Researcher: The target is an IucA/IucC family C-terminal-domain containing protein from Pseudomonadota: MTPALDGARATRFSTFAPEPFAEHLDVVWLGMPDDAHDAPGRIVVPVSALPAHRDIVLDAMVGHYGGDPAQHARALMSQWSKYYFGRAAPAGVVAALTLGRPLDMTPERTFVALDAGMPAALYFPPDALGAP

The starting antibody Fv, numbered sequentially along each chain, is: VH: QVQLQESGPGLVKPSQTLSLSCTVSGGSISSSTHYWSWIRQYPGKGLEWIGYISSSGSTNYNPSLKSRITISQHTSENQFSLKLNSVTVADTAVYYCARAFTGFGYPGPLKIWGQGTMVTVSS VL: QSVLTQPPSASGSPGQSVTISCTGTSSDVGRGNYVSWYQHHPGKAPKLIISEMGIRASGVPDRFSGSKSGNTASLTVSGLQAEDEAEYYCSSVAGSYSYVFGGGTKLTVL

Predicted complex (target, then binder):
């Protein structure tokens, strides 16, 4: 059970991470976003819902890397997945090795902020941290 | 259409501080999916990345210049700035500001560039 | 200083192919990513032509292509045209999330 304190705000995983990895986890949060996390055009969705947002994500990736959504979808979505796993996997490792607690990373329980289709932040609800 | 425009003095004396601004139009300096960079090119030489700043104010600087650099955001003016202390003739260059996309903090390619501003360091 | 090595010059006749190399280390080019390539005509801003995914930027002709093997990335310009005469820079992201640039290659169309 993740402790919560009076409407406690989400906490960056970088707070728990060893220094070589801390700056890479500044966008990963334990806790759900509140108004301080708002941004223009931002939506927060479970990872399991990403297929429903595929076109927005792909359009954003084309806008930044170039290419054609039909021809380059596999390469662009592979890069998007690299963004995701480059954050989610280290968060799980930090939880296990530093906090001694398993992190629930199921797609239905893991949330991503999308700013016009691009990934901005990753959120784990407080109860995603299991018991020691 | 996002556009970037550098501004600042074209001539700076040695030992002084070079100060440049980059004005962003058609987009927001506060965007969480972008990094804002300074790059320079010494006459007849290649490009050198100076540093970038994120929407949260986090900076990353070229280690060779780090002790002399400050990059800041100025949200109310939709600008970001470069200060380079203790300049010498070696700092004479065309200075560009540029925007890169970022996904989860990983910097992407520098897609949008300003037109550049020439800065000469001379007595 | 540049940590990526490019030849200082390259040349070809119209219609030919030219390949420009960019050699780095296992901590930048060798991290499994393509490098980005920029075209720079004197007096203008640099222009992204190949993103780090090896994908041509919007509006860039398909005669520009990027490839990578080990610690070396390559830009190939096929069907060489007069407007391709420019400086070309490779760029990669090092382990500290810093940009590094190559020293640049001046491409001359003969």
């Amino acid at each position: 059970m993740t402790p919560a304190l009076d409407g406690a705000r989400a906490t960056r995983f970088s707070t728990f991470a060893p220094e070589p990895f801390a700056e890479h986890l500044d966008v990963v949060w334990l806790g759900m976003p509140d108004d301080a996390h708002d941004a223009p055009g931002r939506i927060v969705v479970p990872v399991s819902a990403l297929p429903a947002h595929r076109d927005i994500v792909l359009d954003a990736m084309v806008g930044h890397y170039g290419g054609d959504p039909a021809q380059h979808a596999r390469a662009l979505m592979s890069q998007w997945s690299k963004y995701y796993f480059g954050r989610a996997a280290p968060a799980g490792v930090v939880a296990a090795l530093t906090l001694g607690r398993p992190l629930d990373m199921t797609p239905e329980r893991t949330f991503v902020a999308l700013d016009a289709g691009m990934p901005a932040a990753l959120y784990f609800p407080p109860d995603a941290l299991g018991a020691p | 259409q996002v556009q970037l425009q550098e501004s600042g003095p074209g001539l700076v004396k040695p030992s002084q501080t070079l100060s440049l601004s980059c004005t962003v139009s058609g987009g927001s300096i506060s965007s969480s999916t972008h990094y804002w960079s300074w790059i320079r090119q010494y006459p007849g030489k290649g490009l050198e990345w100076i540093g970038y700043i994120s929407s949260s104010g986090s900076t990353n600087y070229n280690p060779s210049l780090k002790s002399r650099i400050t990059i800041s955001q100025h949200t109310s003016e939709n600008q970001f700035s470069l200060k380079l202390n203790s300049v010498t003739v070696a700092d004479t260059a065309v200075y560009y500001c540029a925007r890169a996309f970022t996904g989860f903090g990983y910097p992407g390619p520098l897609k949008i560039w300003g037109q550049g501003t020439m800065v000469t360091v001379s007595s | 200083q540049s940590v990526l090595t490019q030849p200082p010059s390259a040349s070809g006749s119209p219609g030919q192919s030219v390949t420009i190399s960019c050699t780095g280390t296992s901590s930048d080019v060798g991290r499994g990513n393509y490098v980005s390539w920029y075209q720079h005509h004197p007096g203008k801003a640099p222009k992204l032509i190949i993103s780090e995914m090896g994908i041509r930027a919007s509006g860039v002709p398909d005669r520009f292509s990027g490839s990578k093997s080990g610690n070396t990335a390559s830009l190939t310009v096929s069907g060489l045209q007069a407007e391709d005469e420019a400086e070309y820079y490779c760029s990669s992201v090092a382990g500290s999330y810093s940009y590094v640039f190559g020293g640049g290659t001046k491409l001359t169309v003969l």

Modeller: Every structure and effect on binding described here is computed rather than measured.

Researcher: The first trial is H:F104N. What does that phenylalanine touch?

Modeller: With H: and L: marking the antibody's heavy and light chains, and target residues unprefixed, H:Phe104 in CDR-H3 lies among Val27, Tyr83, Tyr84, Arg87, Val112 and the Pro119 to Leu122 strand. Its backbone hydrogen-bonds to Arg87 and Pro119. The change is expected to hurt badly. No reliable pose emerges, probably because small, polar asparagine cannot fill this largely hydrophobic pocket.

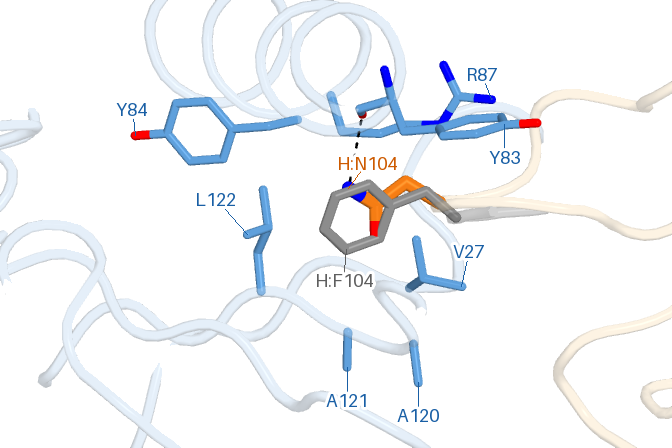
H:F104N near Tyr83, Tyr84 and Arg87, with the old side chain gray, the new one orange and target residues blue. Dashes in these pictures mark polar contacts in a single prediction; the description keeps to bonds found in a majority of the models.

Researcher: What about H:K111I?

Modeller: H:Lys111, in CDR-H3, hydrogen-bonds to the backbone of Gly63. Predicted binding hardly moves, so the starting design remains the incumbent, the best so far. Isoleucine rests against His64 instead, while H:Phe101 loses Met118, and the gain may offset the losses.

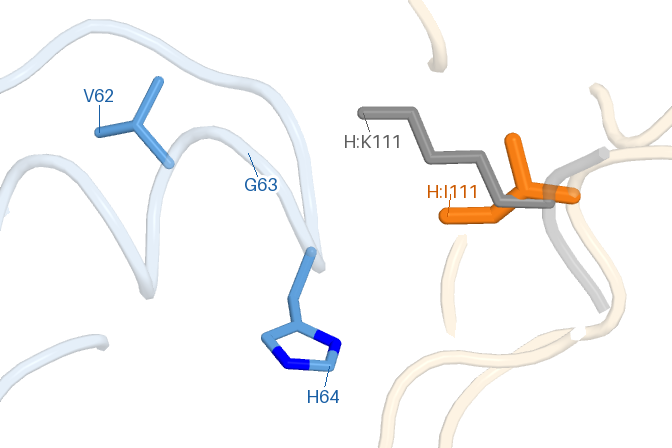
H:K111I beside Gly63 and His64.

Researcher: And L:I55F, in CDR-L2?

Modeller: L:Ile55 sits against Gly66, His72 and Leu76. This change is expected to help and joins the incumbent. Phenylalanine keeps those partners and adds Tyr65 and Gly67. Glycines leave the target's backbone exposed, which likely suits a broad, flat ring.

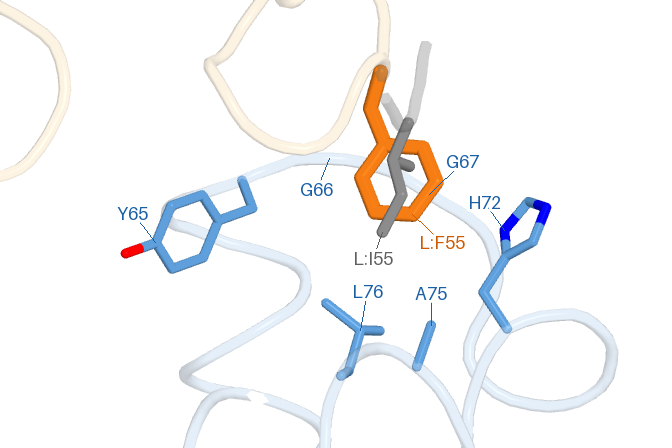
L:I55F with Tyr65, Gly66, Gly67, His72 and Leu76.

Researcher: How does H:F101Y fare?

Modeller: H:Phe101, in CDR-H3, contacts His64, Tyr65 and Met118. Tyrosine is expected to make little difference and is not kept. It retains only His64, suggesting that the other contacts contribute little from this position.

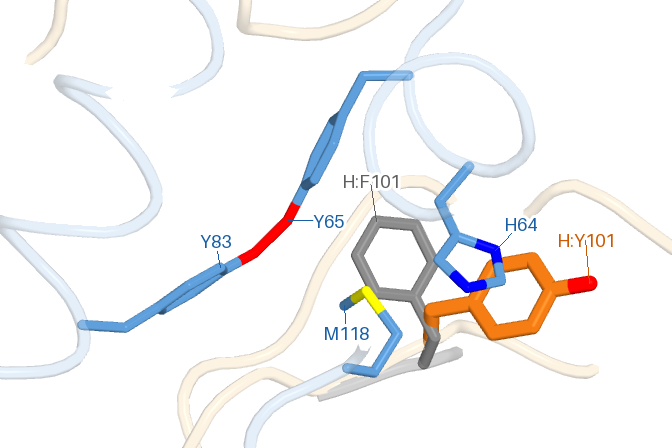
H:F101Y near His64, Tyr65 and Met118.

Researcher: What does the same substitution do in H:F104Y?

Modeller: Here the ring occupies the pocket between Tyr83 and Tyr84 on a helix and Val112 and Pro119 on the strands. The change is expected to hurt severely, and the complex cannot be modelled with confidence. The pocket may offer an added hydroxyl neither room nor a partner.

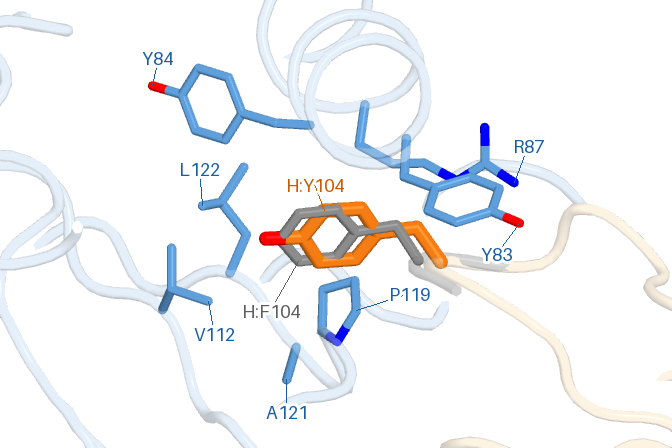
H:F104Y among Tyr83, Tyr84, Val112 and Pro119.

Researcher: Next is L:M53D.

Modeller: L:Met53, in CDR-L2, nestles against the helical residues Tyr65, Ala75, Leu76 and Gln79. Aspartate is expected to hurt a great deal, and yields no dependable pose. A short, charged side chain is probably a poor substitute for flexible methionine on this mostly nonpolar patch.

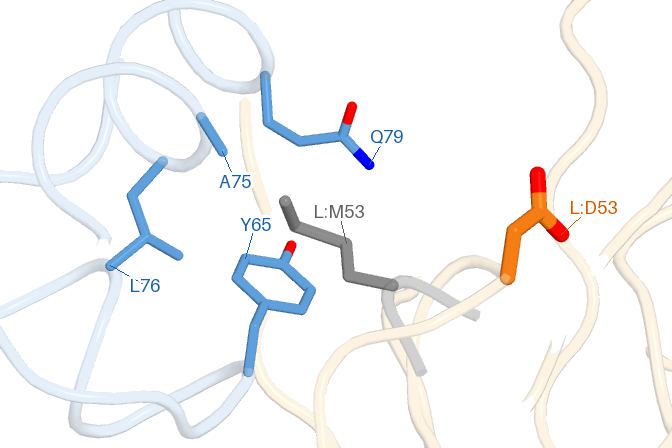
L:M53D with Tyr65, Ala75, Leu76 and Gln79.

Researcher: What happens with L:A57M?

Modeller: L:Ala57, also in CDR-L2, makes no lasting contact with the target. Methionine is expected to help, so the incumbent now carries it alongside L:Phe55. It reaches Tyr65 and Gly66, and neighbouring L:Arg56 gains a backbone-to-backbone hydrogen bond with Gly67. The longer side chain may settle the loop against the target.

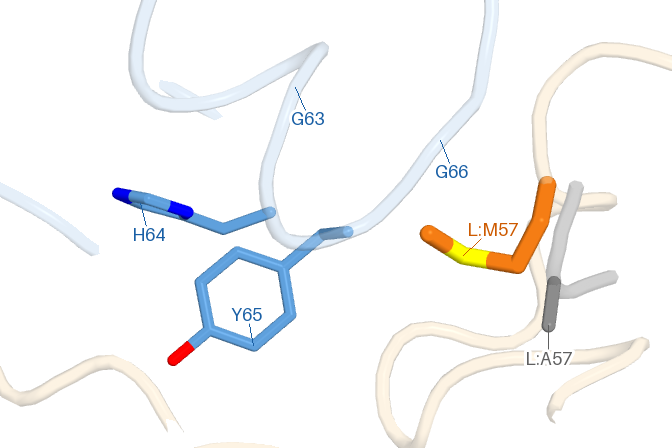
L:A57M near Tyr65 and Gly66.

Researcher: How does L:M53D do on this new incumbent?

Modeller: L:Met53 still touches Tyr65, Ala75, Leu76 and Gln79. Again the change is expected to hurt heavily. Aspartate only grazes Leu76 and Gln79, and H:Thr33 loses Ala120. The extra contacts nearby apparently cannot replace methionine's packing.

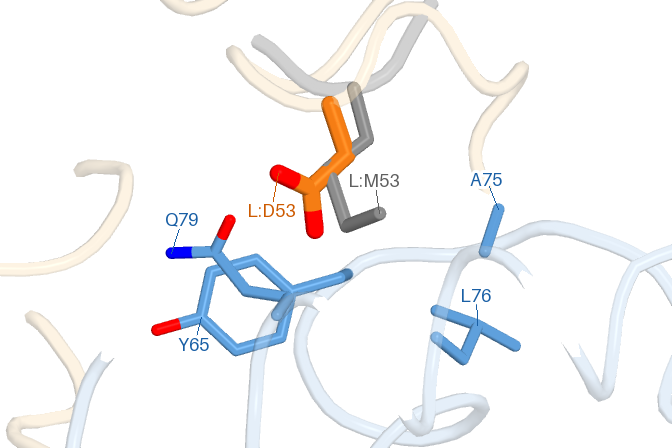
L:M53D beside Tyr65, Ala75, Leu76 and Gln79.

Researcher: And H:G103F, in CDR-H3?

Modeller: H:Gly103 just brushes Tyr83, Met118 and Pro119. Phenylalanine is expected to help and is carried forward. It packs against those residues plus Met61, Tyr65 and Trp80, apparently filling a hydrophobic hollow that glycine leaves empty. H:Phe104 gains Trp80 while giving up Val27 and Ala120.

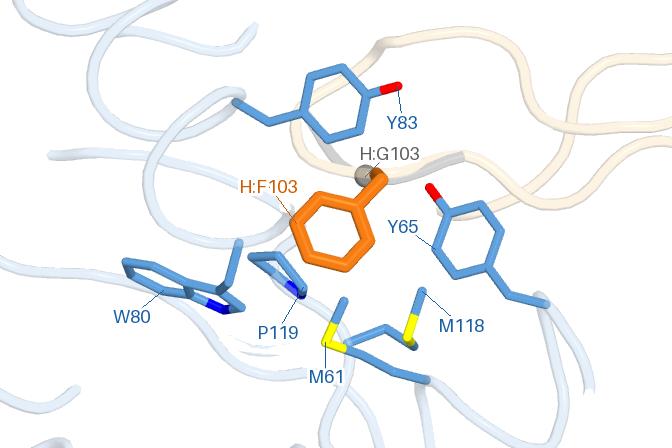
H:G103F among Met61, Tyr65, Trp80, Tyr83, Met118 and Pro119.

Researcher: What about H:P109R, further along that loop?

Modeller: H:Pro109 has only glancing contact with His64 and Tyr65. The change is expected to hurt greatly. Arginine packs against both and hydrogen-bonds to the side chain and backbone of His64, so the contacts do not explain the result. Perhaps proline's rigidity supports the loop's shape.

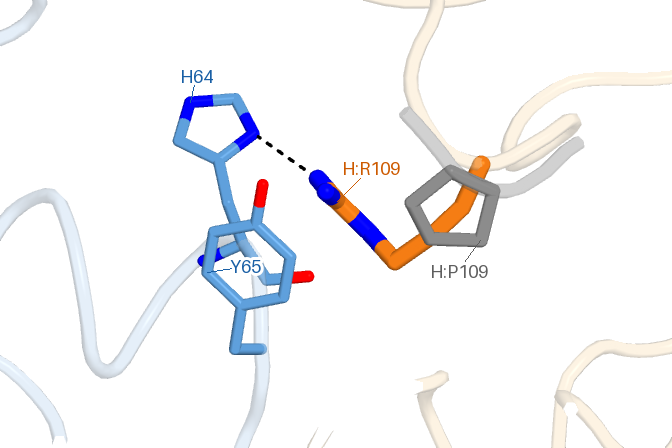
H:P109R beside His64 and Tyr65.

Researcher: Then L:Y97D, in CDR-L3?

Modeller: L:Tyr97 leans on His24 and hydrogen-bonds to Arg87. The expected effect is about neutral, and the incumbent stands. Aspartate touches and hydrogen-bonds to His24, while H:Tyr106 gains packing and a hydrogen bond with the Gly86 backbone. These may balance the lost bond to Arg87.

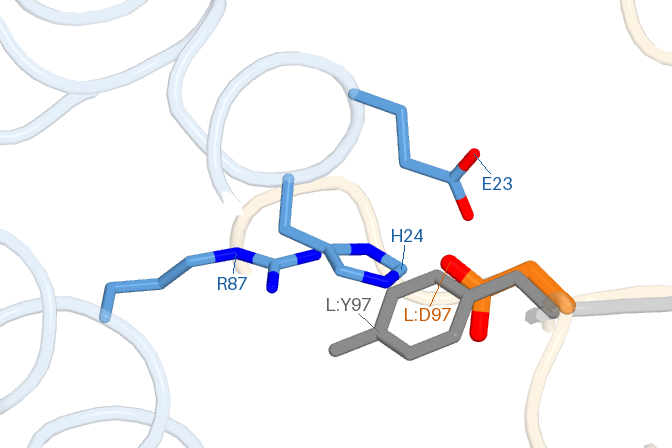
L:Y97D with Glu23, His24 and Arg87.

Researcher: How about H:F103Y?

Modeller: H:Phe103 fills the hollow lined by Met61, Tyr65, Trp80, Tyr83, Met118 and Pro119. Tyrosine is expected to hurt sharply. It hydrogen-bonds to Tyr65 and Tyr83 but loses Met61 and Trp80. H:Phe104 trades Trp80 and Val112 for Val27 and Ala120, and H:Phe101 loses Met118. The hydroxyl probably stops the ring seating fully, at a cost the new bonds cannot repay.

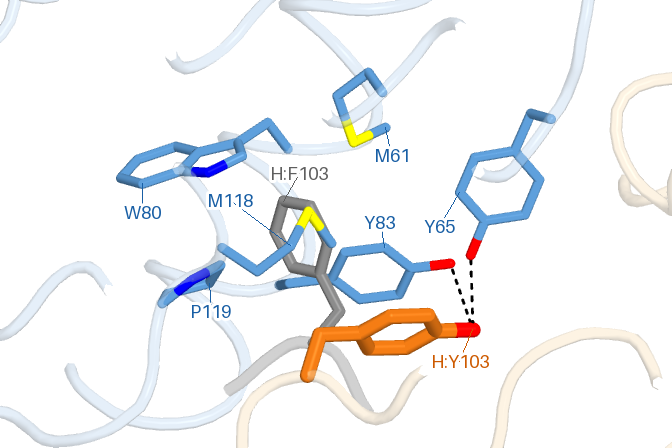
H:F103Y among Met61, Tyr65, Trp80 and Tyr83.

Researcher: And its neighbour, with H:T102Q?

Modeller: H:Thr102 scarcely meets Met118. Glutamine is expected to hurt, so threonine stays. The new side chain only skims Val27 and Pro119, which explains little. Branched threonine may help position the phenylalanines that follow it.

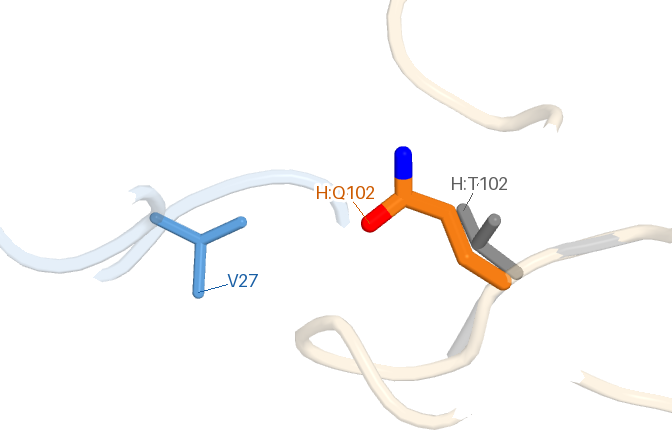
H:T102Q near Val27.

Researcher: What does H:F104N do with H:Phe103 in place?

Modeller: H:Phe104 now contacts Trp80, Tyr83, Tyr84, Arg87, Val112 and Pro119, with its backbone bonds to Arg87 and Pro119 intact. Asparagine is still expected to hurt badly. It lies against Gly86 and Arg87 and hydrogen-bonds to His24 and the Tyr83 backbone, while H:Phe103 loses Trp80. These polar contacts seem unable to compensate for the vacated pocket.

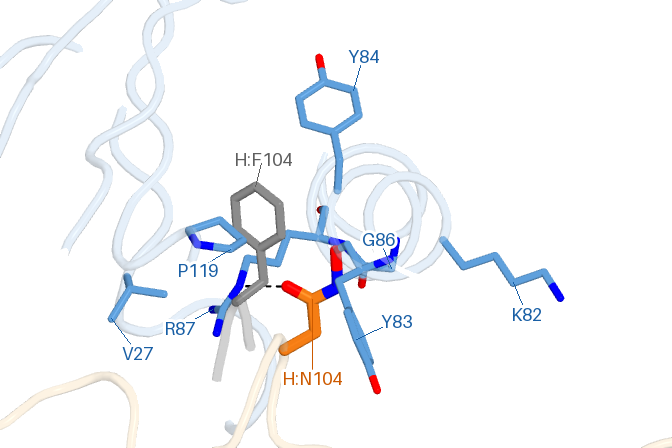
H:F104N near Tyr83, Tyr84, Gly86 and Arg87.

Researcher: What about L:Y97R?

Modeller: This replaces the tyrosine touching His24 and bonded to Arg87. No real change in binding is expected, and tyrosine stays. Arginine merely brushes Glu23. With either charge tolerated, the position seems peripheral.

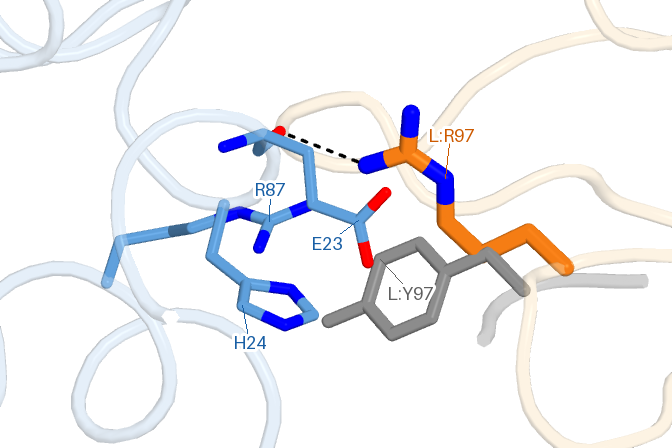
L:Y97R with Glu23, His24 and Arg87.

Researcher: And H:F104R?

Modeller: The outgoing ring is the one packed among Trp80, Tyr83, Tyr84, Val112 and Pro119. Arginine is expected to hurt severely. It forms a salt bridge with Asp26, hydrogen-bonds to the Glu23 backbone and contacts Glu23 and Arg87, and the pose shifts. H:Phe101 gains Tyr83, but H:Ser32 and H:Thr33 lose Asp115, and H:Phe103 loses Met61. As with asparagine and tyrosine, a more polar side chain appears ill suited to the pocket.

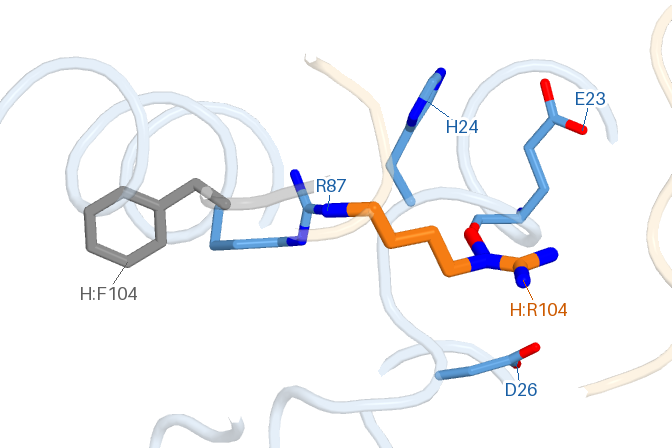
H:F104R near Glu23, His24, Asp26 and Arg87, with the old binder laid onto the new pose.

Researcher: How does L:Y97T turn out?

Modeller: L:Tyr97 still has its contacts with His24 and Arg87. Predicted binding stays about level, leaving the incumbent as it is. Threonine makes only faint contact with Glu23, further suggesting that tyrosine's interactions are dispensable.

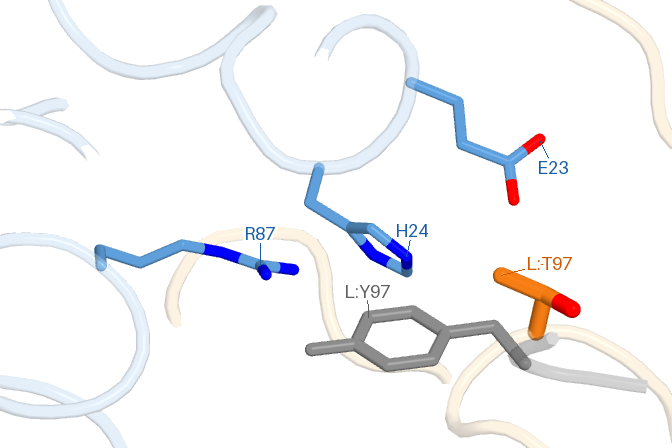
L:Y97T beside Glu23, His24 and Arg87.

Researcher: Which design is best overall?

Modeller: The one carrying H:G103F in the heavy chain and L:I55F/A57M in the light. It is predicted to bind far better than the start, with a confidently modelled interface. Its sequence is: VH: QVQLQESGPGLVKPSQTLSLSCTVSGGSISSSTHYWSWIRQYPGKGLEWIGYISSSGSTNYNPSLKSRITISQHTSENQFSLKLNSVTVADTAVYYCARAFTFFGYPGPLKIWGQGTMVTVSS VL: QSVLTQPPSASGSPGQSVTISCTGTSSDVGRGNYVSWYQHHPGKAPKLIISEMGFRMSGVPDRFSGSKSGNTASLTVSGLQAEDEAEYYCSSVAGSYSYVFGGGTKLTVL

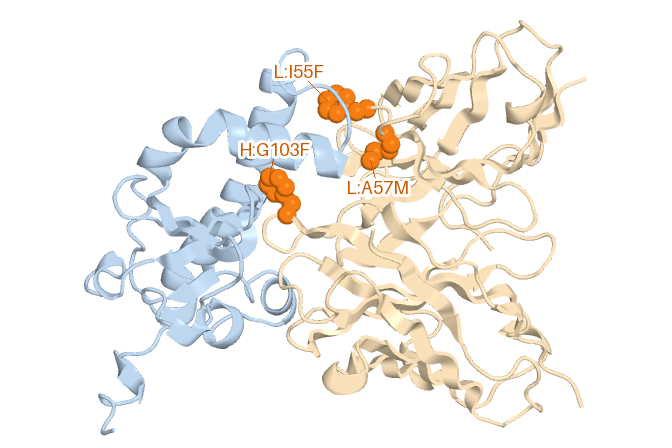
The final complex, with the target pale blue, the binder pale orange and the side chains that differ from the start as orange spheres.

Researcher: So what does this target want from a binder?

Modeller: The predictions favor hydrophobic and aromatic packing in two places. In CDR-H3, H:Phe103 fills the hollow by Met61, Tyr65 and Trp80, while H:Phe104 occupies the pocket by Tyr83, Tyr84 and Val112 and bonds through its backbone to Arg87 and Pro119. Both positions favor phenylalanine, and even tyrosine is costly. In CDR-L2, the target's Tyr65 is surrounded by long, nonpolar L:Met53 and L:Met57 and the flat ring of L:Phe55, which also covers the Gly66 and Gly67 loop.

The predictions also favor keeping H:Thr102 and H:Pro109, although only one alternative is tested at each. L:Tyr97 accepts varied replacements, and H:Phe101 and H:Lys111 each tolerate the one tried, all without gain. Avoid aspartate in place of L:Met53, and avoid trading hydrophobic packing for hydrogen bonds or a salt bridge at heavy-chain positions 103 and 104.